Q: The target is a DUF211 domain-containing protein from the TACK group, and the binder is an antibody Fv.

Target sequence: MSETRESVLITRLVLDVLKPHQPDIVEFSKRLAGVKGVRRVDSSVLEMDAETETVKLIIDGNDLDVEVIGETIKALGGAIHSVDATVVEKIERKR

Starting design: VH: EVQLVESGGGLVQPGGSLRLSCAASGFTISKKSMSWVRQAPGKGPEWVANILSRGGETHYVDSVKGRFTISRDNAKNSLYLQMNSLRAEDTAVYYCARVSWFNSAFDYWGQGTLVTVSS VL: DIQMTQSPSSLSASVGDRVTVTCRASEFIGFNLNWYQQKPGKAPKVLIYAASKLQSGVPSRFSGSGSGTDFTLTISSLQPEDFATYYCQQFQGDTYTFGQGTKLEIK

Modelled complex:
């Protein structure tokens, strides 16, 4: 019999992020979409202040790496305020 | 349980070298952003160097660029700081610290290892 | 590197007092600031992240405010265990900088 191994993968991450006005939301989203495992970035400005904007990010993908996503957001000048939602999926793989 | 244990500190003359080690347990070091942070006696902490989780990209405080190198050995689950051309102002307790992906705070610290640079 | 300047360098207060500590960044950092408490012989402990968000397990008497370059940590009613040194820490871009600290002492 084959030994079965279960994996738990993050496939969606919803974040509330405060970012500077630059880079703009288009460039900010493109940089996030370039992260390995990210398939789709849906971004919306929720609130605009004089020097910053609050953005809702919906990130879809396969086996999302929160460490790399967090590192990317930090490199772009963003600060994560909250993780608003996540989708986690269990898969089985033969070894 | 997350644990970080530093070693390799000691007394060295100006211009000398030391290699600090940090053994990690309770997590996979290659999957986390890791830093060295130092604290001189009676002073606040000073971030020294960081190595990112994937890709191994590194960053340094200006005062150590070209003298210090952060690295890791994923097989040994360990972090290193190679310190060359040491100066008196490098005297401090050196901490290995894990960086939180969420809030970019140093959420786990080792016990520290003392480096003294003195003639 | 971004410089972080704390005020005051030291502060004397009594149990029950309300105190504030300030931190100023040398350039715009938005909300990319954390506050730490450090007691002698211990590693710093996170109190506040993203300028104003309370870390889990931290008493609600601690609060943070501010954005851009000017930030404040407030303790609304001091307890005996709050006498410590407090640090701000920026995390803008690829670097980190701590303030020089504010030592809070019993009056």
């Amino acid at each position: 019999m084959s030994e079965t191994r279960e994996s738990v993968l993050i496939t969606r991450l919803v974040l509330d992020v405060l970012k500077p006005h630059q880079p703009d939301i288009v460039e900010f989203s493109k940089r996030l979409a370039g992260v390995k495992g990210v398939r789709r970035v849906d971004s919306s400005v929720l609130e605009m202040d004089a020097e910053t904007e609050t953005v809702k990010l919906i990130i879809d993908g396969n086996d999302l790496d929160v460490e790399v996503i967090g590192e990317t957001i930090k490199a772009l000048g963003g600060a994560i305020h909250s993780v608003d939602a996540t989708v986690v999926e269990k898969i089985e793989r033969k070894r | 349980e997350v644990q970080l244990v530093e070693s390799g500190g000691g007394l060295v003359q100006p211009g000398g070298s030391l290699r600090l080690s940090c053994a990690a347990s309770g997590f996979t070091i290659s999957k986390k952003s890791m830093s060295w942070v130092r604290q001189a006696p009676g002073k606040g902490p000073e971030w020294v160097a960081n190595i990112l989780s994937r890709g191994g990209e590194t960053h340094y405080v200006d005062s150590v660029k070209g003298r210090f190198t952060i690295s890791r050995d994923n097989a040994k689950n360990s972090l290193y700081l190679q310190m060359n051309s040491l100066r008196a102002e490098d005297t401090a307790v050196y901490y290995c610290a894990r960086v939180s992906w969420f809030n970019s705070a140093f959420d786990y610290w080792g016990q520290g290892t003392l480096v003294t640079v003195s003639s | 590197d971004i410089q972080m300047t704390q005020s005051p360098s030291s502060l004397s207060a009594s149990v029950g007092d309300r105190v504030t500590v300030t931190c100023r960044a040398s350039e715009f950092i938005g909300f990319n600031l954390n506050w730490y408490q450090q007691k002698p012989g211990k590693a710093p402990k996170v109190l506040i992240y993203a300028a104003s968000k309370l870390q889990s397990g931290v008493p609600s008497r601690f609060s943070g405010s501010g954005s851009g370059t000017d930030f404040t940590l407030t303790i609304s009613s001091l307890q005996p265990e709050d006498f410590a040194t407090y640090y701000c820490q920026q995390f803008q871009g690829d670097t980190y900088t701590f303030g020089q600290g504010t030592k809070l002492e019993i009056k």

How does this design sit on the target?

A: The structures and binding effects discussed here are all computed predictions, not measurements. Numbering runs sequentially along each chain, with binder residues marked VH or VL.

Along a target helix, VH K32 forms a salt bridge with target E67, while VH L52 and S53 meet target E71. VH S104 and VL F91, G93 and Y96 gather around target K74. In CDR-H3, VH W101 spans the helix and a strand, touching target V66, E67, I80 and V83, and VH F102 lies along target I80 to V83. In CDR-L1, VL F28 and F31 cover target L18, E51 and T52.

Q: Can you tell me whether VH L52V damages the interface?

A: Yes, binding likely suffers. The CDR-H2 leucine rests against target E71, which valine only grazes. Valine is a carbon shorter and probably lacks the reach to cover the nonpolar stem of that glutamate. The starting sequence remains the working design.

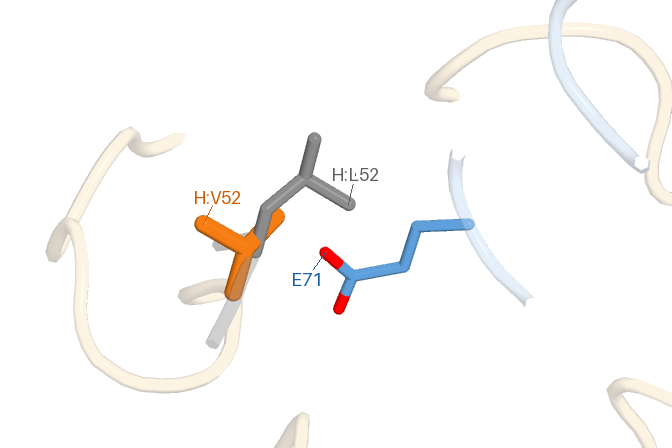
VH L52V beside target E71, with the old side chain in gray, the new one in orange and the target in blue. Throughout, dashed lines are the polar contacts of just the one model drawn; a bond that most other predictions lack is treated as absent in the text.

Q: Briefly: VL Y49Q and binding?

A: It is predicted to impair it. This framework tyrosine brushes target I80 and H81, whereas glutamine makes no lasting contact. The ring may support the edge of the interface more than its light touch suggests, and it stays.

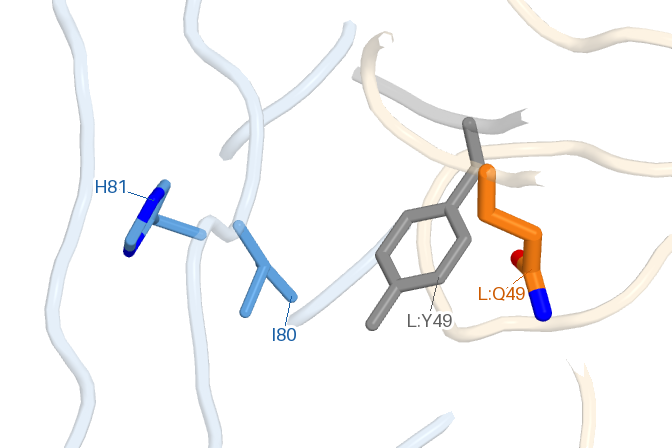
VL Y49Q near target I80 and H81.

Q: Would VH R54A be considered an affinity-maturing change?

A: Yes, predicted affinity rises. The CDR-H2 arginine lies against target V68, while alanine only skims target V68 and E71, so added contact cannot explain the gain. Perhaps holding a long, charged side chain there costs more than it returns. This variant becomes the working design.

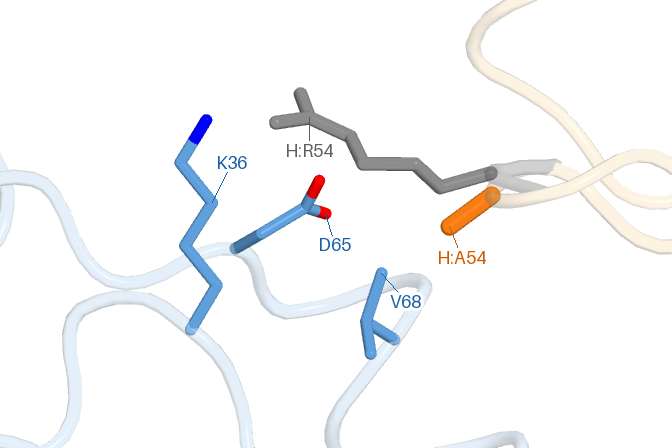
VH R54A with target K36, D65 and V68.

Q: Verdict on VH F102Y?

A: Strongly detrimental, by prediction. Phenylalanine runs along target I80, H81, S82 and V83, and tyrosine keeps only the first and last of these. The sole difference is a hydroxyl, which suggests little room for a polar group at the ring's tip. Phenylalanine is retained.

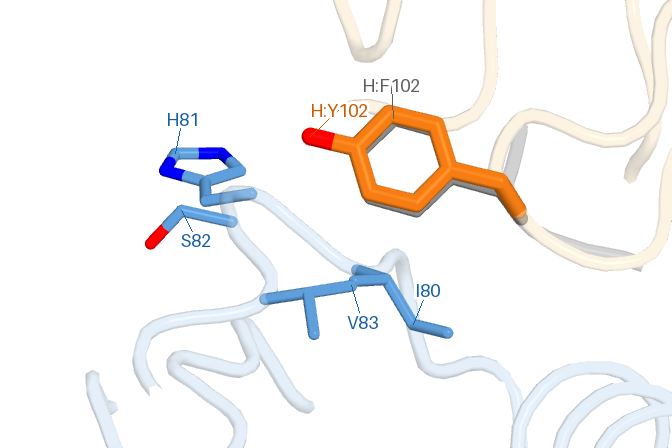
VH F102Y against target I80, H81, S82 and V83.

Q: Real talk, is VH L52T bad news for binding?

A: Yes, modelled binding suffers badly. Like valine, threonine hardly reaches target E71. Elsewhere, VH S104 loses its packing against target K74, and hydrogen bonds disappear between VL N32 and target G77 and between VL F91 and target K74. A short, polar residue here may unsettle the wider fit, so the swap is dropped.

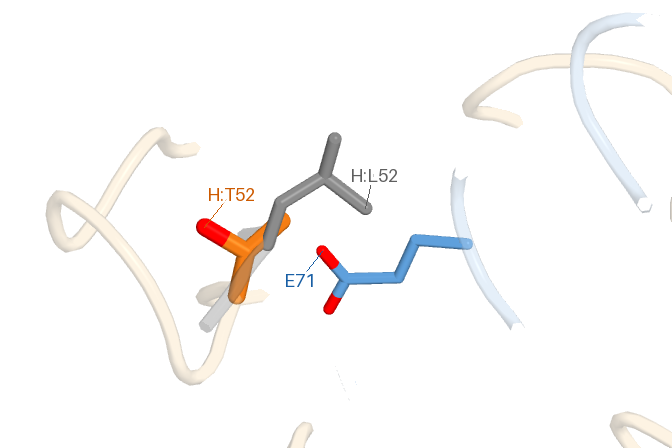
VH L52T beside target E71.

Q: Does VL F31Y + K53R + Q55E damage the interface?

A: No, it likely benefits binding. VL Y31 covers target L18 and T52 as phenylalanine does. VL R53 keeps the lysine's contact with target H81 and adds hydrogen bonds to its backbone and side chain, although VL Y49 loses one to that backbone. VL position 55 has no stable contact before or after. Arginine's several donors could help, but this variant cannot apportion the credit. All three swaps enter the working design.

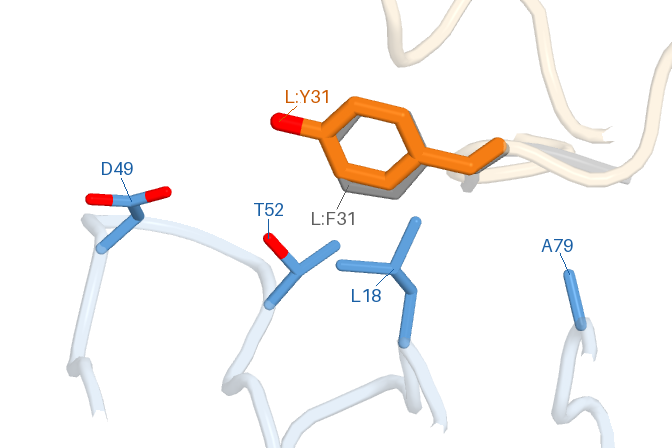
VL F31Y among target L18, D49, T52 and A79.

Q: Briefly: VH S104P and binding?

A: It is expected to impair it severely. Both serine and proline sit against target K74, so the contacts leave the loss unexplained. Proline restricts the backbone and removes its amide hydrogen, which may distort CDR-H3. Serine stays.

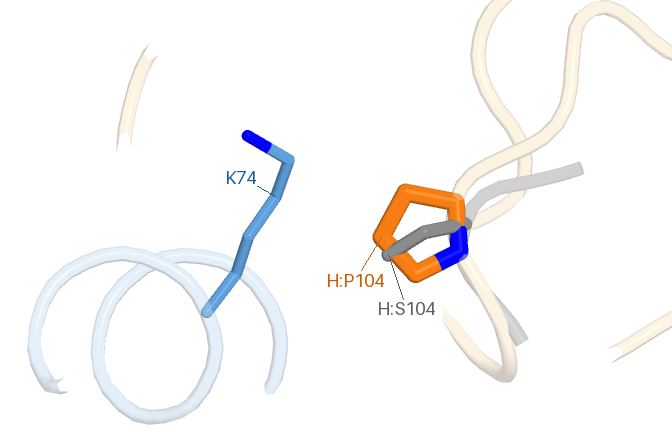
VH S104P next to target K74.

Q: Would VH L52H + VL F91L + VL G93N count as affinity-maturing?

A: No, predicted affinity erodes sharply. VH H52 touches target E71 and adds a hydrogen bond, but VH S53 loses its own bonds to that glutamate. VL L91 still meets target K74, without the backbone hydrogen bond or the contact with target A79. VL N93 loses the glycine's backbone bond to target K74. New hydrogen bonds, from VH S104 to target K74 and VL Y31 to target T52, apparently fail to compensate. No swap can be singled out, and none is kept.

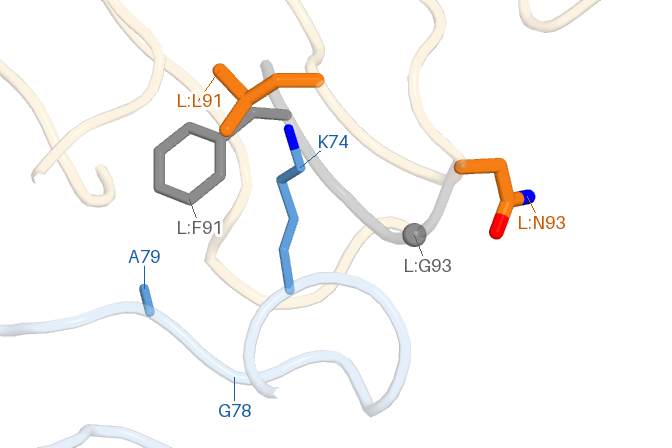
VL F91L + G93N with target K74, G78 and A79.

Q: Verdict on VH W101I + F102L + S104E?

A: Highly detrimental in the predictions. In the working design, the two rings together cover target L13, V66, E67, I80, S82 and V83, and the serine meets target K74. The variant cannot be placed reliably, so its contacts are unknown. Smaller aliphatic side chains may fail to fill that broad surface, though the new charge could also contribute. It is set aside.

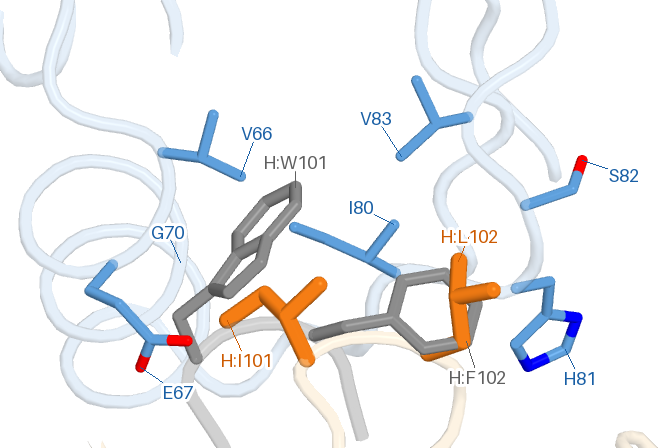
VH W101I + F102L with target V66, E67, G70 and I80 to V83.

Q: Real talk, is VL F28N bad news for binding?

A: No, the prediction is about neutral. Phenylalanine leans on target E51 and asparagine scarcely reaches it, while VL Y31 gains a hydrogen bond to target D49. The loss and gain may offset each other. The working design keeps phenylalanine.

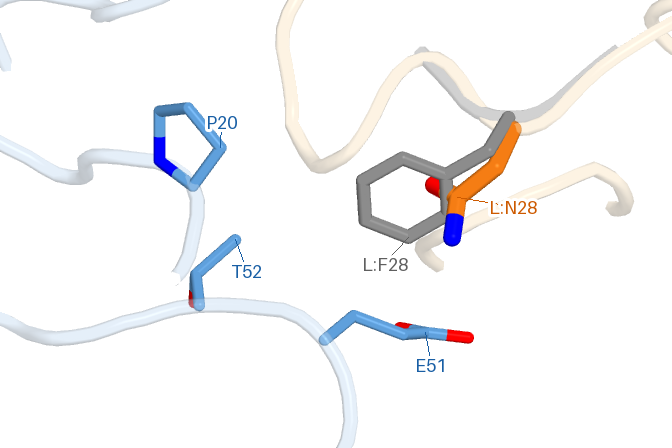
VL F28N near target P20, E51 and T52.

Q: Can you tell me whether VH V99I damages the interface?

A: No, binding likely holds. Either residue makes only glancing contact with target E67, so the extra carbon seems to find nothing useful to do. Valine remains.

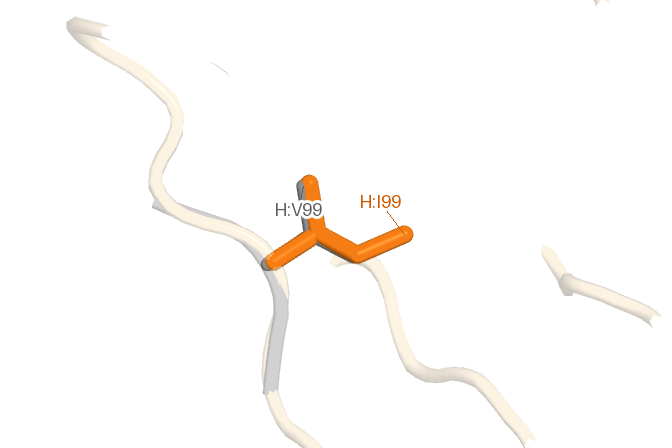
VH V99I, with no target residue close enough to be drawn.

Q: Briefly: VH W101M + VL Y31R + VL D94M and binding?

A: It impairs computed binding greatly. The swaps remove the tryptophan spanning target helix and strand, the tyrosine over target L18 and T52, and an aspartate that just brushes target K74 and A75. No dependable bound arrangement emerges. Trading two rings for flexible chains plausibly costs packing, but the effects cannot be separated. Nothing carries forward.

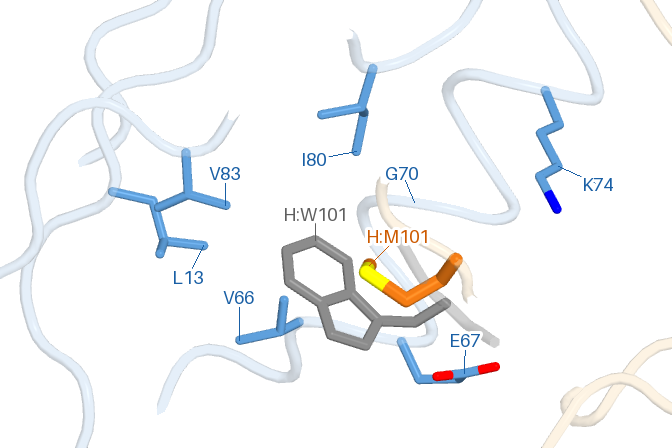
VH W101M amid target L13, V66, E67, I80 and V83.

Q: Would VH S33G + VH S53P + VL F91T mature affinity?

A: No, it is predicted to erode it heavily. VH G33 loses the serine's faint touch on target E71. VH P53 rests on target E67 and gives up the hydrogen bonds to target E71, as fits a residue with neither hydroxyl nor amide hydrogen. VL T91 keeps the backbone bond to target K74 but loses the ring's packing there and on target A79. VH S104 and VL Y96 also stop packing against target K74, though the latter gains a hydrogen bond to it. Either disturbed site could matter, and the variant is dropped.

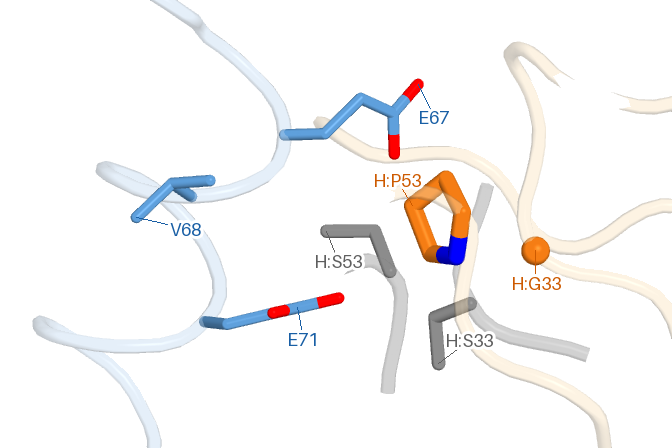
VH S33G + S53P with target E67, V68 and E71.

Q: Verdict on VH L52K + W101R + F102I?

A: Very detrimental, as modelled. The leucine on target E71 and both rings over target I80 and V83 are replaced, and no trustworthy placement results. Positive charges might seem suited to target E67 and E71, but much of the tryptophan's site is nonpolar, and arginine probably suits it poorly. The cause is not isolated, and the working design stands.

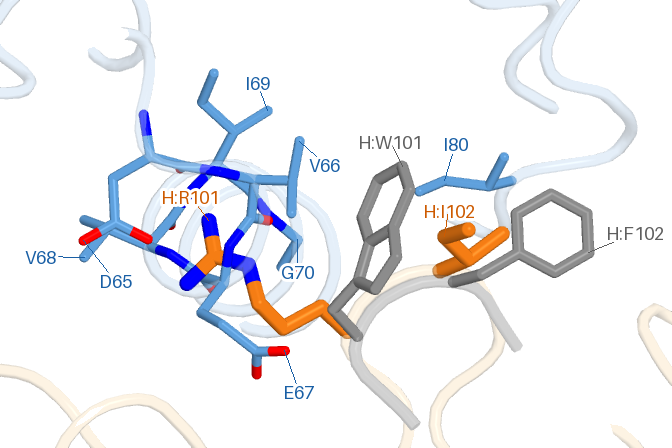
VH W101R + F102I, laid onto the earlier design's pose, with target D65 to G70 and I80.

Q: Real talk, is VL Q92Y bad news for binding?

A: No, good news: predicted binding rises. The CDR-L3 glutamine only grazes target K74 and G77, whereas tyrosine settles onto that glycine. Glycine leaves its backbone accessible, which probably suits a flat ring. VL F28 also gains contact with target T52, and VL N32 adds a hydrogen bond to the backbone of target G78 and contact with target A79. The swap joins the working design.

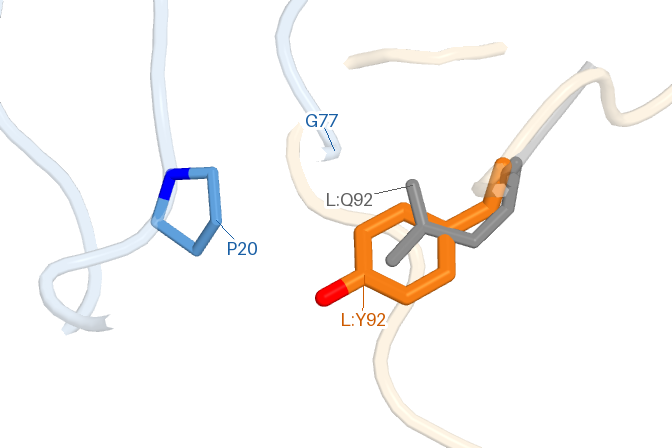
VL Q92Y beside target P20 and G77.

Q: Does VH L52F damage the interface?

A: Yes, binding likely suffers. Phenylalanine lies against target E71 just as leucine does, so the contacts offer no clear reason. Since the smaller valine and threonine also lose ground, the position seems to favor leucine's particular size and shape. Leucine stays.

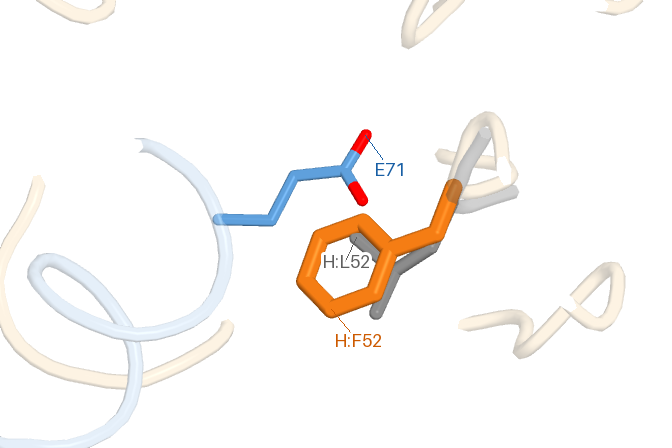
VH L52F against target E71.

Q: Briefly: VH F102E + VL Y49K + VL R53Y and binding?

A: It likely impairs it severely. Where phenylalanine covers target I80, S82 and V83, VH E102 keeps only the last. VL K49 loses the tyrosine's light touch on target I80 and H81, and VL Y53 only skims the histidine that arginine rests on. VL T95 also loses a backbone bond to target K74, while VH S53 gains contact with target E67. A charge on the nonpolar strand patch is a plausible cause, though not an isolated one. The variant is discarded.

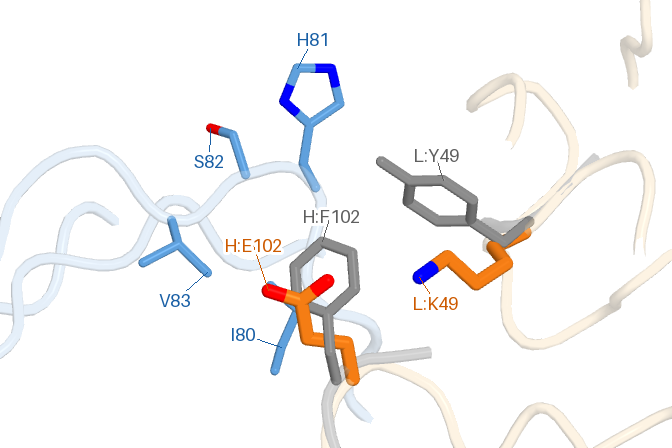
VH F102E + VL Y49K along target I80, H81, S82 and V83.

Q: Would VL R53K be considered affinity-maturing?

A: No, predicted affinity stays about flat. In this background both residues simply rest against target H81. The swap restores the starting lysine, so arginine appears dispensable here, which cautions against crediting it for the gain from VL F31Y + K53R + Q55E. The working design keeps arginine.

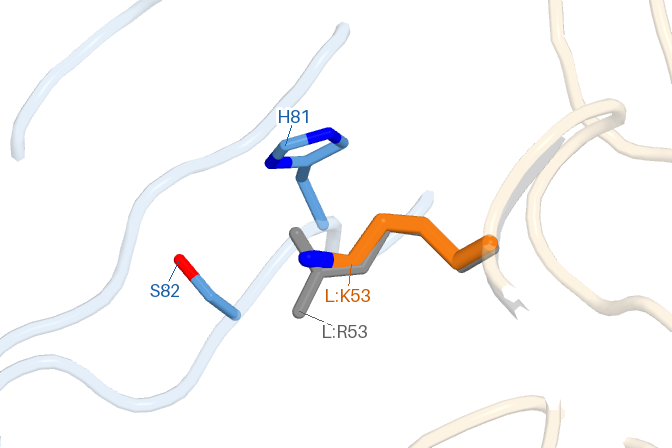
VL R53K near target H81 and S82.

Q: Which design comes out best overall?

A: The one carrying VH R54A and VL F31Y + K53R + Q55E + Q92Y. It is predicted to bind far better than the start, and its interface is modelled with confidence.

Final design: VH: EVQLVESGGGLVQPGGSLRLSCAASGFTISKKSMSWVRQAPGKGPEWVANILSAGGETHYVDSVKGRFTISRDNAKNSLYLQMNSLRAEDTAVYYCARVSWFNSAFDYWGQGTLVTVSS VL: DIQMTQSPSSLSASVGDRVTVTCRASEFIGYNLNWYQQKPGKAPKVLIYAASRLESGVPSRFSGSGSGTDFTLTISSLQPEDFATYYCQQFYGDTYTFGQGTKLEIK

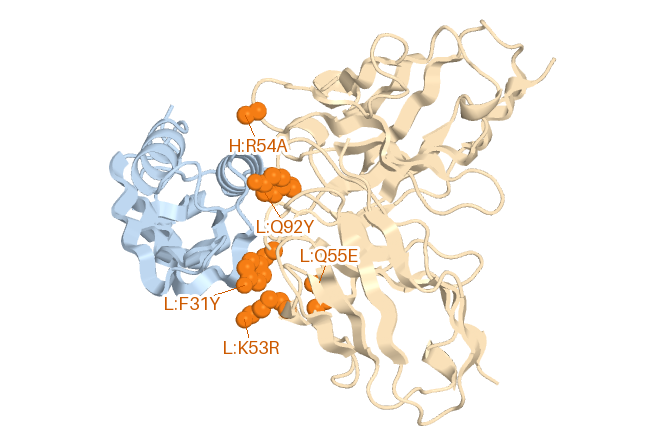
The whole final complex, with the target in pale blue, the binder in pale orange and side chains that differ from the start as orange spheres.

Q: What does this target want from a binder?

A: The predictions favor aromatic rings over the nonpolar patch around target V66, I80 and V83, supplied by VH W101 and F102. The evidence is most direct for the phenylalanine, where even tyrosine is costly, since the tryptophan is only ever replaced alongside other residues.

On the helix, they favor leucine at VH 52 against target E71. The best design also retains hydrogen-bonding VH S53 beside it, positive VH K32 opposite target E67, and a mix of packing and backbone bonds around target K74 from VH S104 and VL F91, G93, T95 and Y96.

Around that core, they favor a small alanine at VH 54, tyrosine at VL 92 over target G77, and the framework tyrosine at VL 49. A ring at VL 31 covers target L18 and T52, and either lysine or arginine serves at VL 53. VL 28 tolerates asparagine, and VH 99 isoleucine.

They argue against shorter or bulkier residues at VH 52, proline at VH 104, and combinations that strip the CDR-H3 rings, put charges in their place or break the hydrogen bonds to target E71 and K74.